Student: The target is a HAD family hydrolase: MRVVRAVIFDYGLTLVTFQYPRLELLRLLEAVRRWLGPDAPDPETLMRTVLEPLEEELARMGEDEVDYLLLYESAWRRAGLDVPRQTLWQILDLEQLCWDRALHLAEDAHCTLDELRSRGFQTAIASNAPFPPPMMHRQLRHHGFARRVDAAVFSSEVGRRKPAPELYRAALDLLRVEPAEALYVGDRVVEDYEGPRRLGMRAILCTELARNPPPPGVPAVGRLSELLELEELRGGRPS

The starting binder is a nanobody, numbered sequentially along its chain: QVQLVESGGGLVQPGRSLRLSCAASGYDLDDYPTAWYRQAPGKQRELVASILLNGRIYYADSVKGRFTISRDNGKNTVYLQMNSLKPEDTAVYYCNVYPSKYWGQGTQVTVSS

Predicted starting complex, target first:
Amino acid sequence: MRVVRAVIFDYGLTLVTFQYPRLELLRLLEAVRRWLGPDAPDPETLMRTVLEPLEEELARMGEDEVDYLLLYESAWRRAGLDVPRQTLWQILDLEQLCWDRALHLAEDAHCTLDELRSRGFQTAIASNAPFPPPMMHRQLRHHGFARRVDAAVFSSEVGRRKPAPELYRAALDLLRVEPAEALYVGDRVVEDYEGPRRLGMRAILCTELARNPPPPGVPAVGRLSELLELEELRGGRPS
Amino acid sequence: QVQLVESGGGLVQPGRSLRLSCAASGYDLDDYPTAWYRQAPGKQRELVASILLNGRIYYADSVKGRFTISRDNGKNTVYLQMNSLKPEDTAVYYCNVYPSKYWGQGTQVTVSS
Repeated sequence: MRVVRAVIFDYGLTLVTFQYPRLELLRLLEAVRRWLGPDAPDPETLMRTVLEPLEEELARMGEDEVDYLLLYESAWRRAGLDVPRQTLWQILDLEQLCWDRALHLAEDAHCTLDELRSRGFQTAIASNAPFPPPMMHRQLRHHGFARRVDAAVFSSEVGRRKPAPELYRAALDLLRVEPAEALYVGDRVVEDYEGPRRLGMRAILCTELARNPPPPGVPAVGRLSELLELEELRGGRPS
Repeated sequence: QVQLVESGGGLVQPGRSLRLSCAASGYDLDDYPTAWYRQAPGKQRELVASILLNGRIYYADSVKGRFTISRDNGKNTVYLQMNSLKPEDTAVYYCNVYPSKYWGQGTQVTVSS
């Protein structure tokens, strides 16, 4: 077995979670209504007809990535609003800041990353996220991830979603490690266990923030800091 | 709107030094790994050096000890200091911001007596 030299993390429901920022989103929608014209629906209606259906659609996406701004434009158009793209970008940017403020770290996220670095492991974030990359990297910077990992890559940047191999390969290439030298950590069996294993990576689930319990026979830790007790990560691997 | 502009190349004698610059616009270098590549005539483009988000640096074996990558986030610029240049360092040098598909026009470095 190859020695593990790198740990690659999923982002949502592994390193972070979000409380749904309903009140902040409603306030945003009220504030931007003047950009939508005098007949713009009230914020509650915009939530139900634009944002909530879009969130549901994102939850069902396959392996092909989307142009998120086109998807956003389509969501607003279905609600009867033909919003200029520049305005849509501004609204999306404000929405993403609402989500940024709603973010909660997994309890051990920062300290686990710091300890892995001190042991000489390389680390990366590799996550499905269709949102514009500048907004995602801003979020990583605001919450202390950009300086704690060697690399971060999102599906919007590579054009394919987990469990398709492109995202894992992009992270492996940045870290200059072979698949057999990397451990992938996430919360979902298909995207974070089966997908990495098809490339020859090791994989383990972290269940603290996961929506579903791990299937029988799939290795898991309850919290991120439990990774530090794994044999492949204990022993002070050279960088 | 993303633009990478390399500069600082030229013709120099073996053993001399050059400093390459890559100015970025449309990208914040604090958010992305940045790298220098080079391509000699008839060869594939190869990674020369990279600097990752948390400051980890990689050098190709052929340039270790001679080249230094650095960045100045206040100027949104990455540098490649090339010392002890050899004829085999002759190439067009490109910067790239991962995972950008955008490449600049590059800057020619020629090392010849």

Tutor: Structures and outcomes here are computed rather than measured, reflecting how a prediction model rates each variant's interface.

Student: The first step pairs D28Q with L52I. Binder Asp28 grazes target Arg141, and Leu52 rests against target Asp150. What happens?

Tutor: The pair scores far below the starting design, which remains our reference. No reliable pose emerges, so contacts cannot explain the drop, and neither mutation can be singled out.

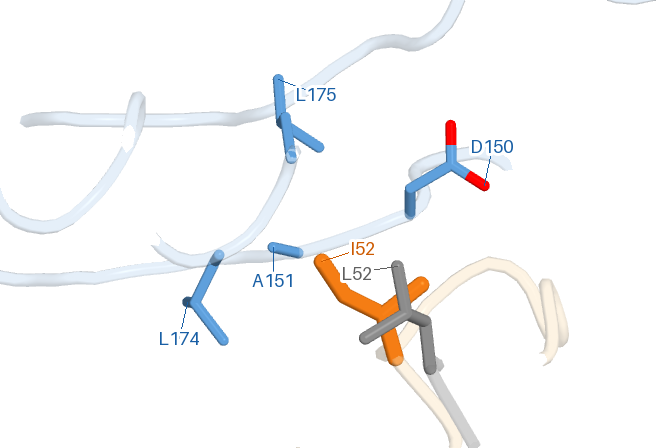
L52I overlaid on the earlier pose, with the old side chain gray, the new one orange, and target Asp150, Ala151, Leu174 and Leu175 blue. The close-ups each come from a single predicted structure, whose polar contacts are dashed; the discussion ignores those that don't recur across predictions.

Student: What about L52P alone, replacing that leucine beside target Asp150?

Tutor: It also scores far below the reference, and the binder cannot be placed with confidence. Proline restricts the backbone and lacks an amide hydrogen, so it may distort the binder's CDR2 loop.

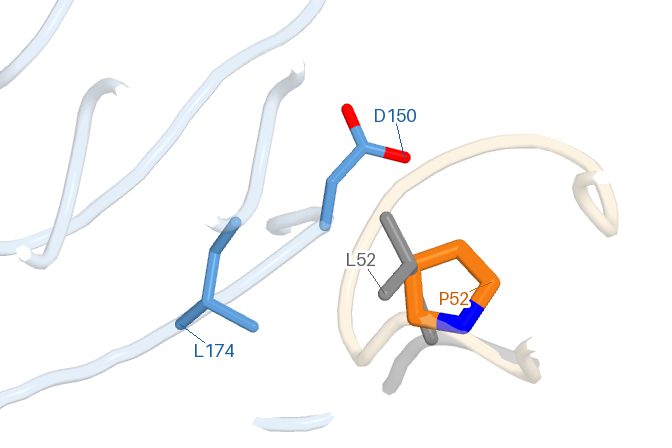
L52P overlaid on the earlier pose, with target Asp150 and Leu174.

Student: Next door, binder Leu53 touches target Asp150 and Ala151, sharing a backbone hydrogen bond with Asp150. How does L53M fare?

Tutor: It scores above the reference and is carried forward. Met53 keeps the backbone bond and lies against target Ala146, Ala151 and Ala152. Its longer, flexible side chain probably covers this nonpolar patch more fully.

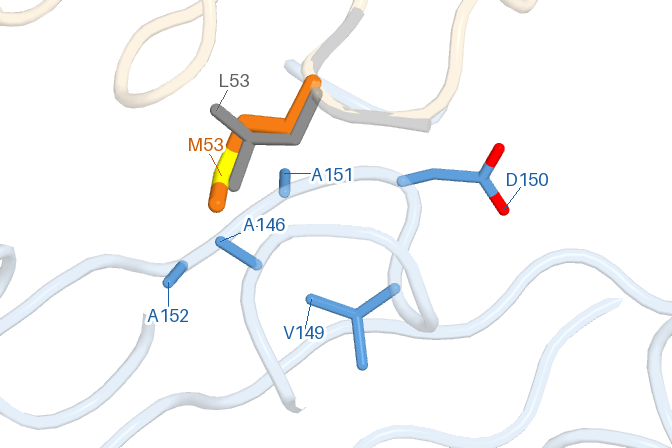
L53M with target Ala146, Val149, Asp150, Ala151 and Ala152.

Student: And M53R, replacing the methionine among those alanines?

Tutor: That falls far below the reference, with no trustworthy pose. Arginine is long too, but burying its charge among nonpolar groups is likely costly.

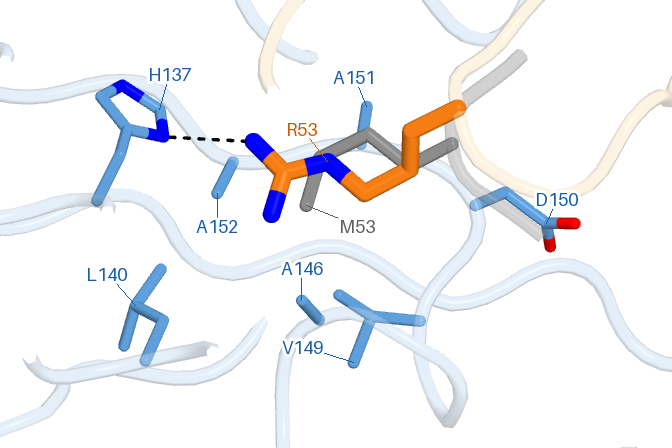
M53R with target His137, Leu140, Ala146 and Val149 through Ala152.

Student: In the binder's CDR3, Pro99 sits against target Glu157. What does P99R do?

Tutor: It scores below the reference. Arg99 still touches Glu157 but forms no salt bridge, so the loop may lose proline's rigidity for nothing in return.

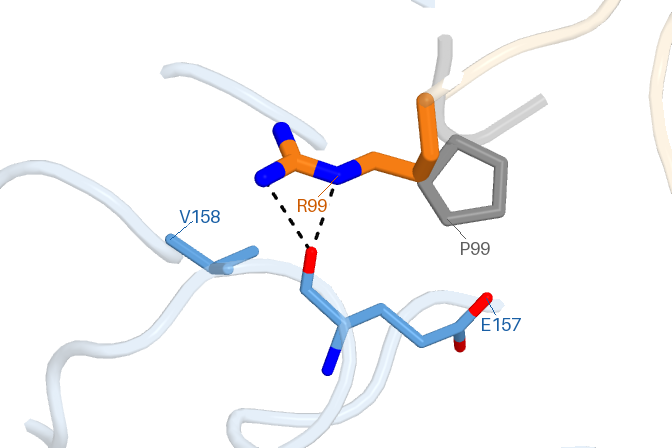
P99R with target Glu157 and Val158.

Student: Binder Asp31, in CDR1, contacts target His137 and Arg141, with a hydrogen bond from its backbone to the histidine and a salt bridge to the arginine. What about D31T?

Tutor: It scores about level with the reference, so Asp31 stays. Thr31 keeps the backbone bond and both neighbours. Binder Asp30 takes over the salt bridge and Asp28 now leans on that arginine, which may compensate for the missing charge.

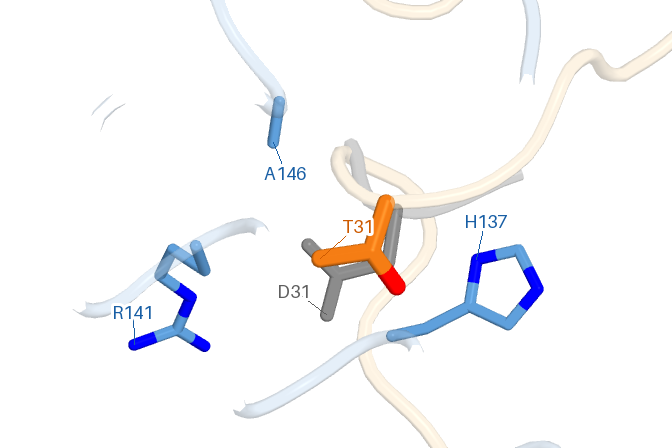
D31T with target His137, Arg141 and Ala146.

Student: The next step combines Y32F and N54D. Binder Tyr32 touches target His137, while Asn54 in CDR2 hydrogen bonds with target Arg117, Asp150 and the backbone of Val149.

Tutor: Together they score far below the reference, leaving the pose uncertain. Asp54 would lose a hydrogen bond donor and put negative charge beside target Asp150. That is a plausible cause, but it cannot be separated from the loss of the tyrosine hydroxyl.

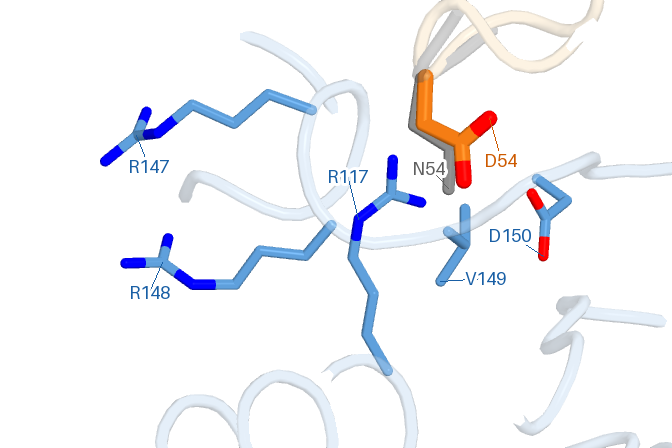
N54D overlaid on the earlier pose, with target Arg117, Arg147, Arg148, Val149 and Asp150.

Student: Binder Arg56, in CDR2, forms a salt bridge with target Asp150. It also meets the target's Gln122, bonds to its Phe121 backbone and sits near its like-charged Arg117. How does R56K do?

Tutor: It lands far below the reference. Lys56 only brushes Gln122 and Asp150, and binder Asn54 loses its packing against Arg117. Positive charge alone seems insufficient without arginine's reach and broad hydrogen bonding group.

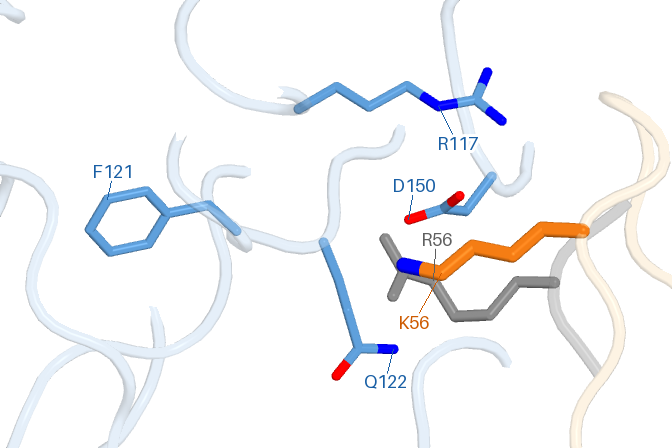
R56K with target Arg117, Phe121, Gln122 and Asp150.

Student: What about Y32K with Y98N? Binder Tyr32 rests on target His137, and Tyr98 in CDR3 on target Val153 and Leu174.

Tutor: This pair scores below the reference. Lys32 merely skims target Glu157, as Asn98 does target Asp173 and Arg176, and binder Asp31 loses its backbone bond to His137. Removing both rings may let the binder shift, though each mutation's share is unknown.

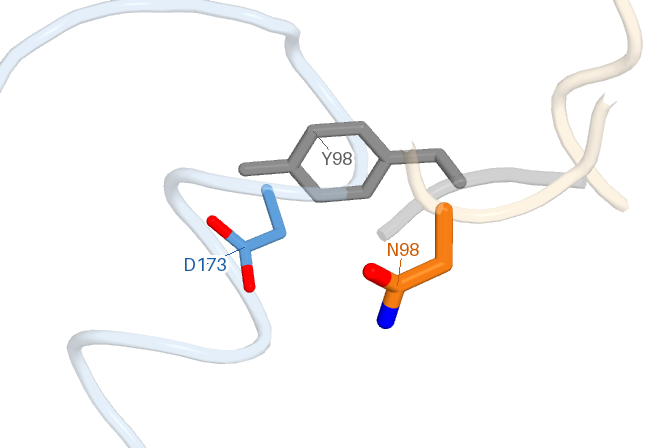
Y98N with target Asp173, the old binder overlaid on the new pose.

Student: Back at binder Asp31, against target His137 and Arg141, what does D31F give?

Tutor: It comes in below the reference. Like threonine, Phe31 keeps both neighbours and the backbone bond while binder Asp30 supplies the salt bridge, so the contacts do not explain the difference. Perhaps a large nonpolar ring suits this polar spot poorly.

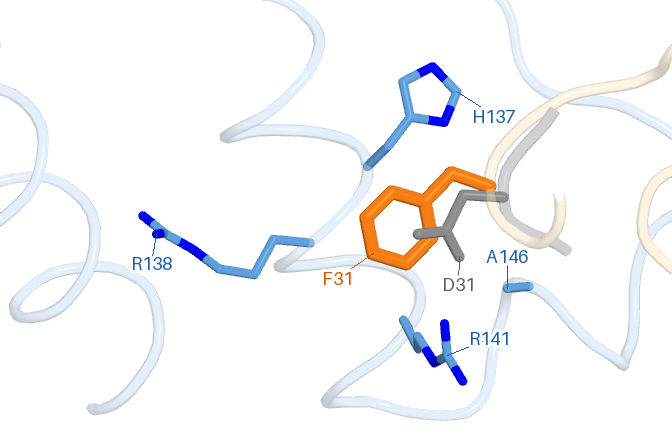
D31F with target His137, Arg138, Arg141 and Ala146.

Student: D28P and P33V both change CDR1. Binder Asp28 has no steady partner in the reference, and Pro33 touches target Leu174. What is the result?

Tutor: The variant scores above the reference, and both mutations join Met53. Val33 contacts target Ala151 as well as Leu174, while Pro28 grazes target Arg141. Binder Tyr27 now reaches target Pro134, Met53 adds target Val149, and Tyr98 trades target Val153 for a hydrogen bond to Asp173. Fuller nonpolar packing or a reshaped loop could be responsible, but the credit belongs to the pair.

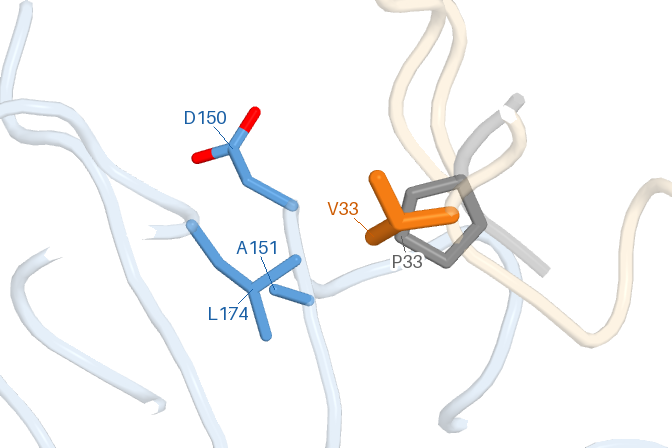
P33V with target Asp150, Ala151 and Leu174.

Student: Binder Met53 now spans target Ala146 and Val149 through Ala152. What if M53L restores leucine?

Tutor: That scores below the new reference. Leu53 retains the backbone bond but misses Ala146 and Ala152, supporting the idea that methionine's reach matters.

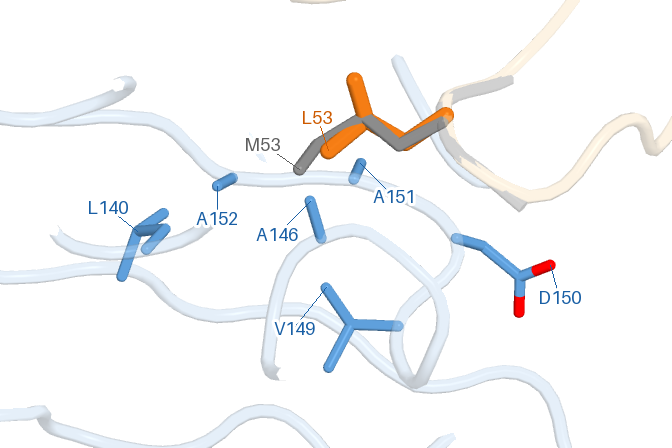
M53L with target Leu140, Ala146 and Val149 through Ala152.

Student: And R56K on this reference, where binder Arg56 touches target Gln122 and pairs with Asp150?

Tutor: It scores below the reference, though less sharply than before. Lysine again makes only glancing contact with both, and binder Asn54 loses backbone hydrogen bonds with target Arg117 and Val149. Arginine may help seat the surrounding loop.

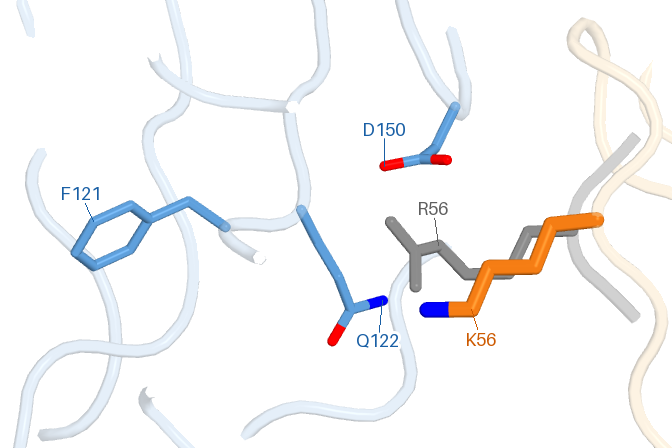
R56K with target Phe121, Gln122 and Asp150.

Student: How about R56Y, at the same spot beside target Gln122 and Asp150?

Tutor: Tyrosine scores far below the reference. It hardly reaches Asp150, and binder Asn54, Tyr58 and Tyr98 lose hydrogen bonds to the target. A neutral ring cannot replace the salt bridge, which probably unsettles the wider interface.

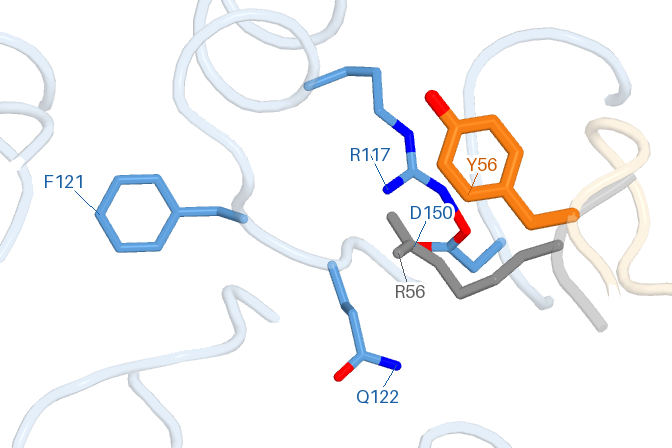
R56Y with target Arg117, Phe121, Gln122 and Asp150.

Student: Binder Leu52 still lies against target Asp150. What does L52Y do?

Tutor: It scores above the reference and is kept. Tyr52 preserves that contact and adds a hydrogen bond to the backbone of target Leu174, while binder Tyr58 switches its hydrogen bond from target Gln122 to Arg176. The ring likely does leucine's packing job while carrying a hydroxyl to a new partner.

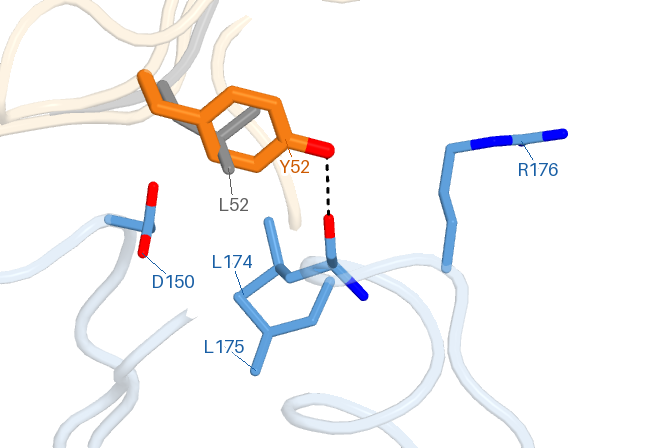
L52Y with target Asp150, Leu174, Leu175 and Arg176.

Student: What about M53E, where the binder's methionine covers the target's alanines and Val149?

Tutor: The design drops far below the reference and has no dependable pose. Glutamate would bring charge into a nonpolar patch, and target Asp150 may repel it as well.

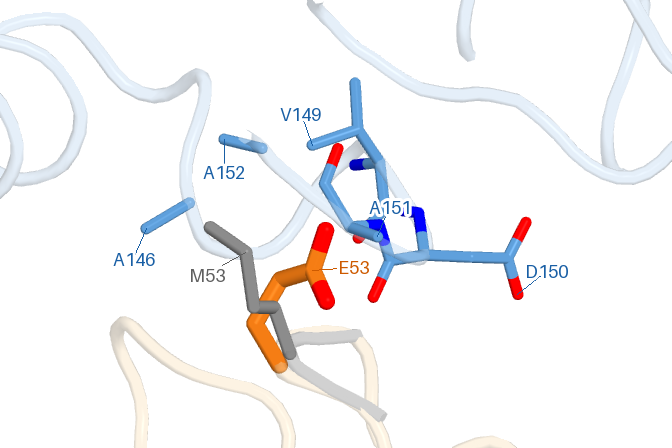
M53E overlaid on the earlier pose, with target Ala146 and Val149 through Ala152.

Student: Binder Tyr98 rests on target Ala170 and Leu174 and hydrogen bonds to Asp173. How does Y98G fare?

Tutor: It scores roughly even with the reference, and Tyr98 stays. Gly98 only brushes Leu174, while binder Asn54 gains a hydrogen bond to the backbone of target Val149. The ring may contribute less than its contacts suggest.

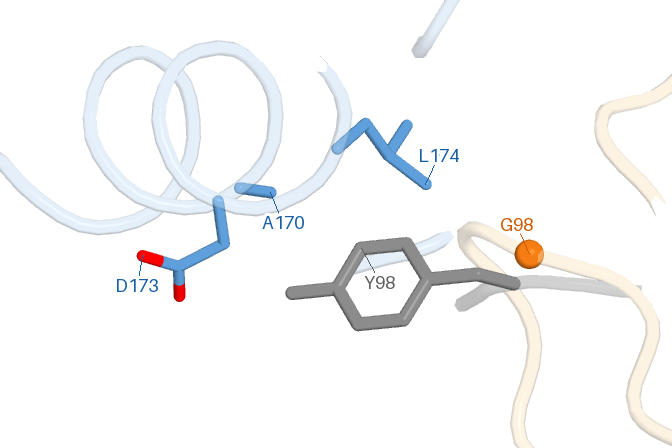
Y98G with target Ala170, Asp173 and Leu174.

Student: Which design is best overall?

Tutor: The one carrying D28P, P33V, L52Y and L53M, whose predicted interface scores far above the start: QVQLVESGGGLVQPGRSLRLSCAASGYPLDDYVTAWYRQAPGKQRELVASIYMNGRIYYADSVKGRFTISRDNGKNTVYLQMNSLKPEDTAVYYCNVYPSKYWGQGTQVTVSS

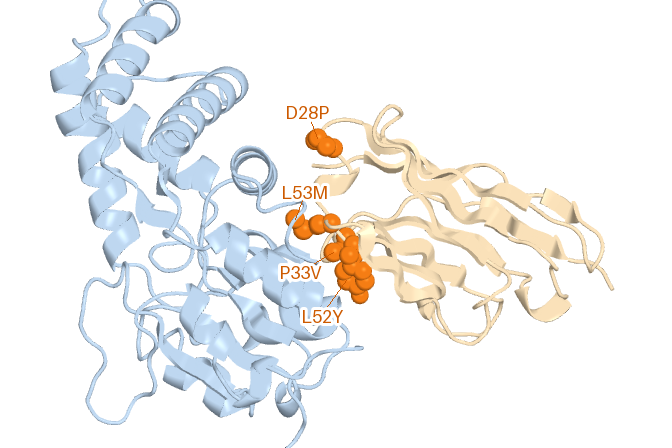
The final complex, with the target pale blue, the binder pale orange and side chains that differ from the start as orange spheres.

Student: So what does this target want from a binder?

Tutor: The predictions favor a CDR2 fitted closely around target Asp150. At binder position 52, they prefer a tyrosine that packs there and bonds to the target's Leu174 backbone. Position 53 calls for a long, flexible, nonpolar side chain over the target's alanines, and 56 for arginine and its salt bridge. Asn54 supplies a hydrogen bond network, though no step changes it alone.

In CDR1, they favor Pro28 and Val33 together, with a small polar residue at 31 beside target His137 and Arg141. In CDR3, proline is preferred to arginine at 99, while 98 tolerates glycine.

They disfavor either charge at binder position 53, proline at 52, lysine or tyrosine at 56, and phenylalanine at 31. Even swaps that look conservative, such as arginine to lysine or methionine to leucine, weaken predicted binding around target Asp150.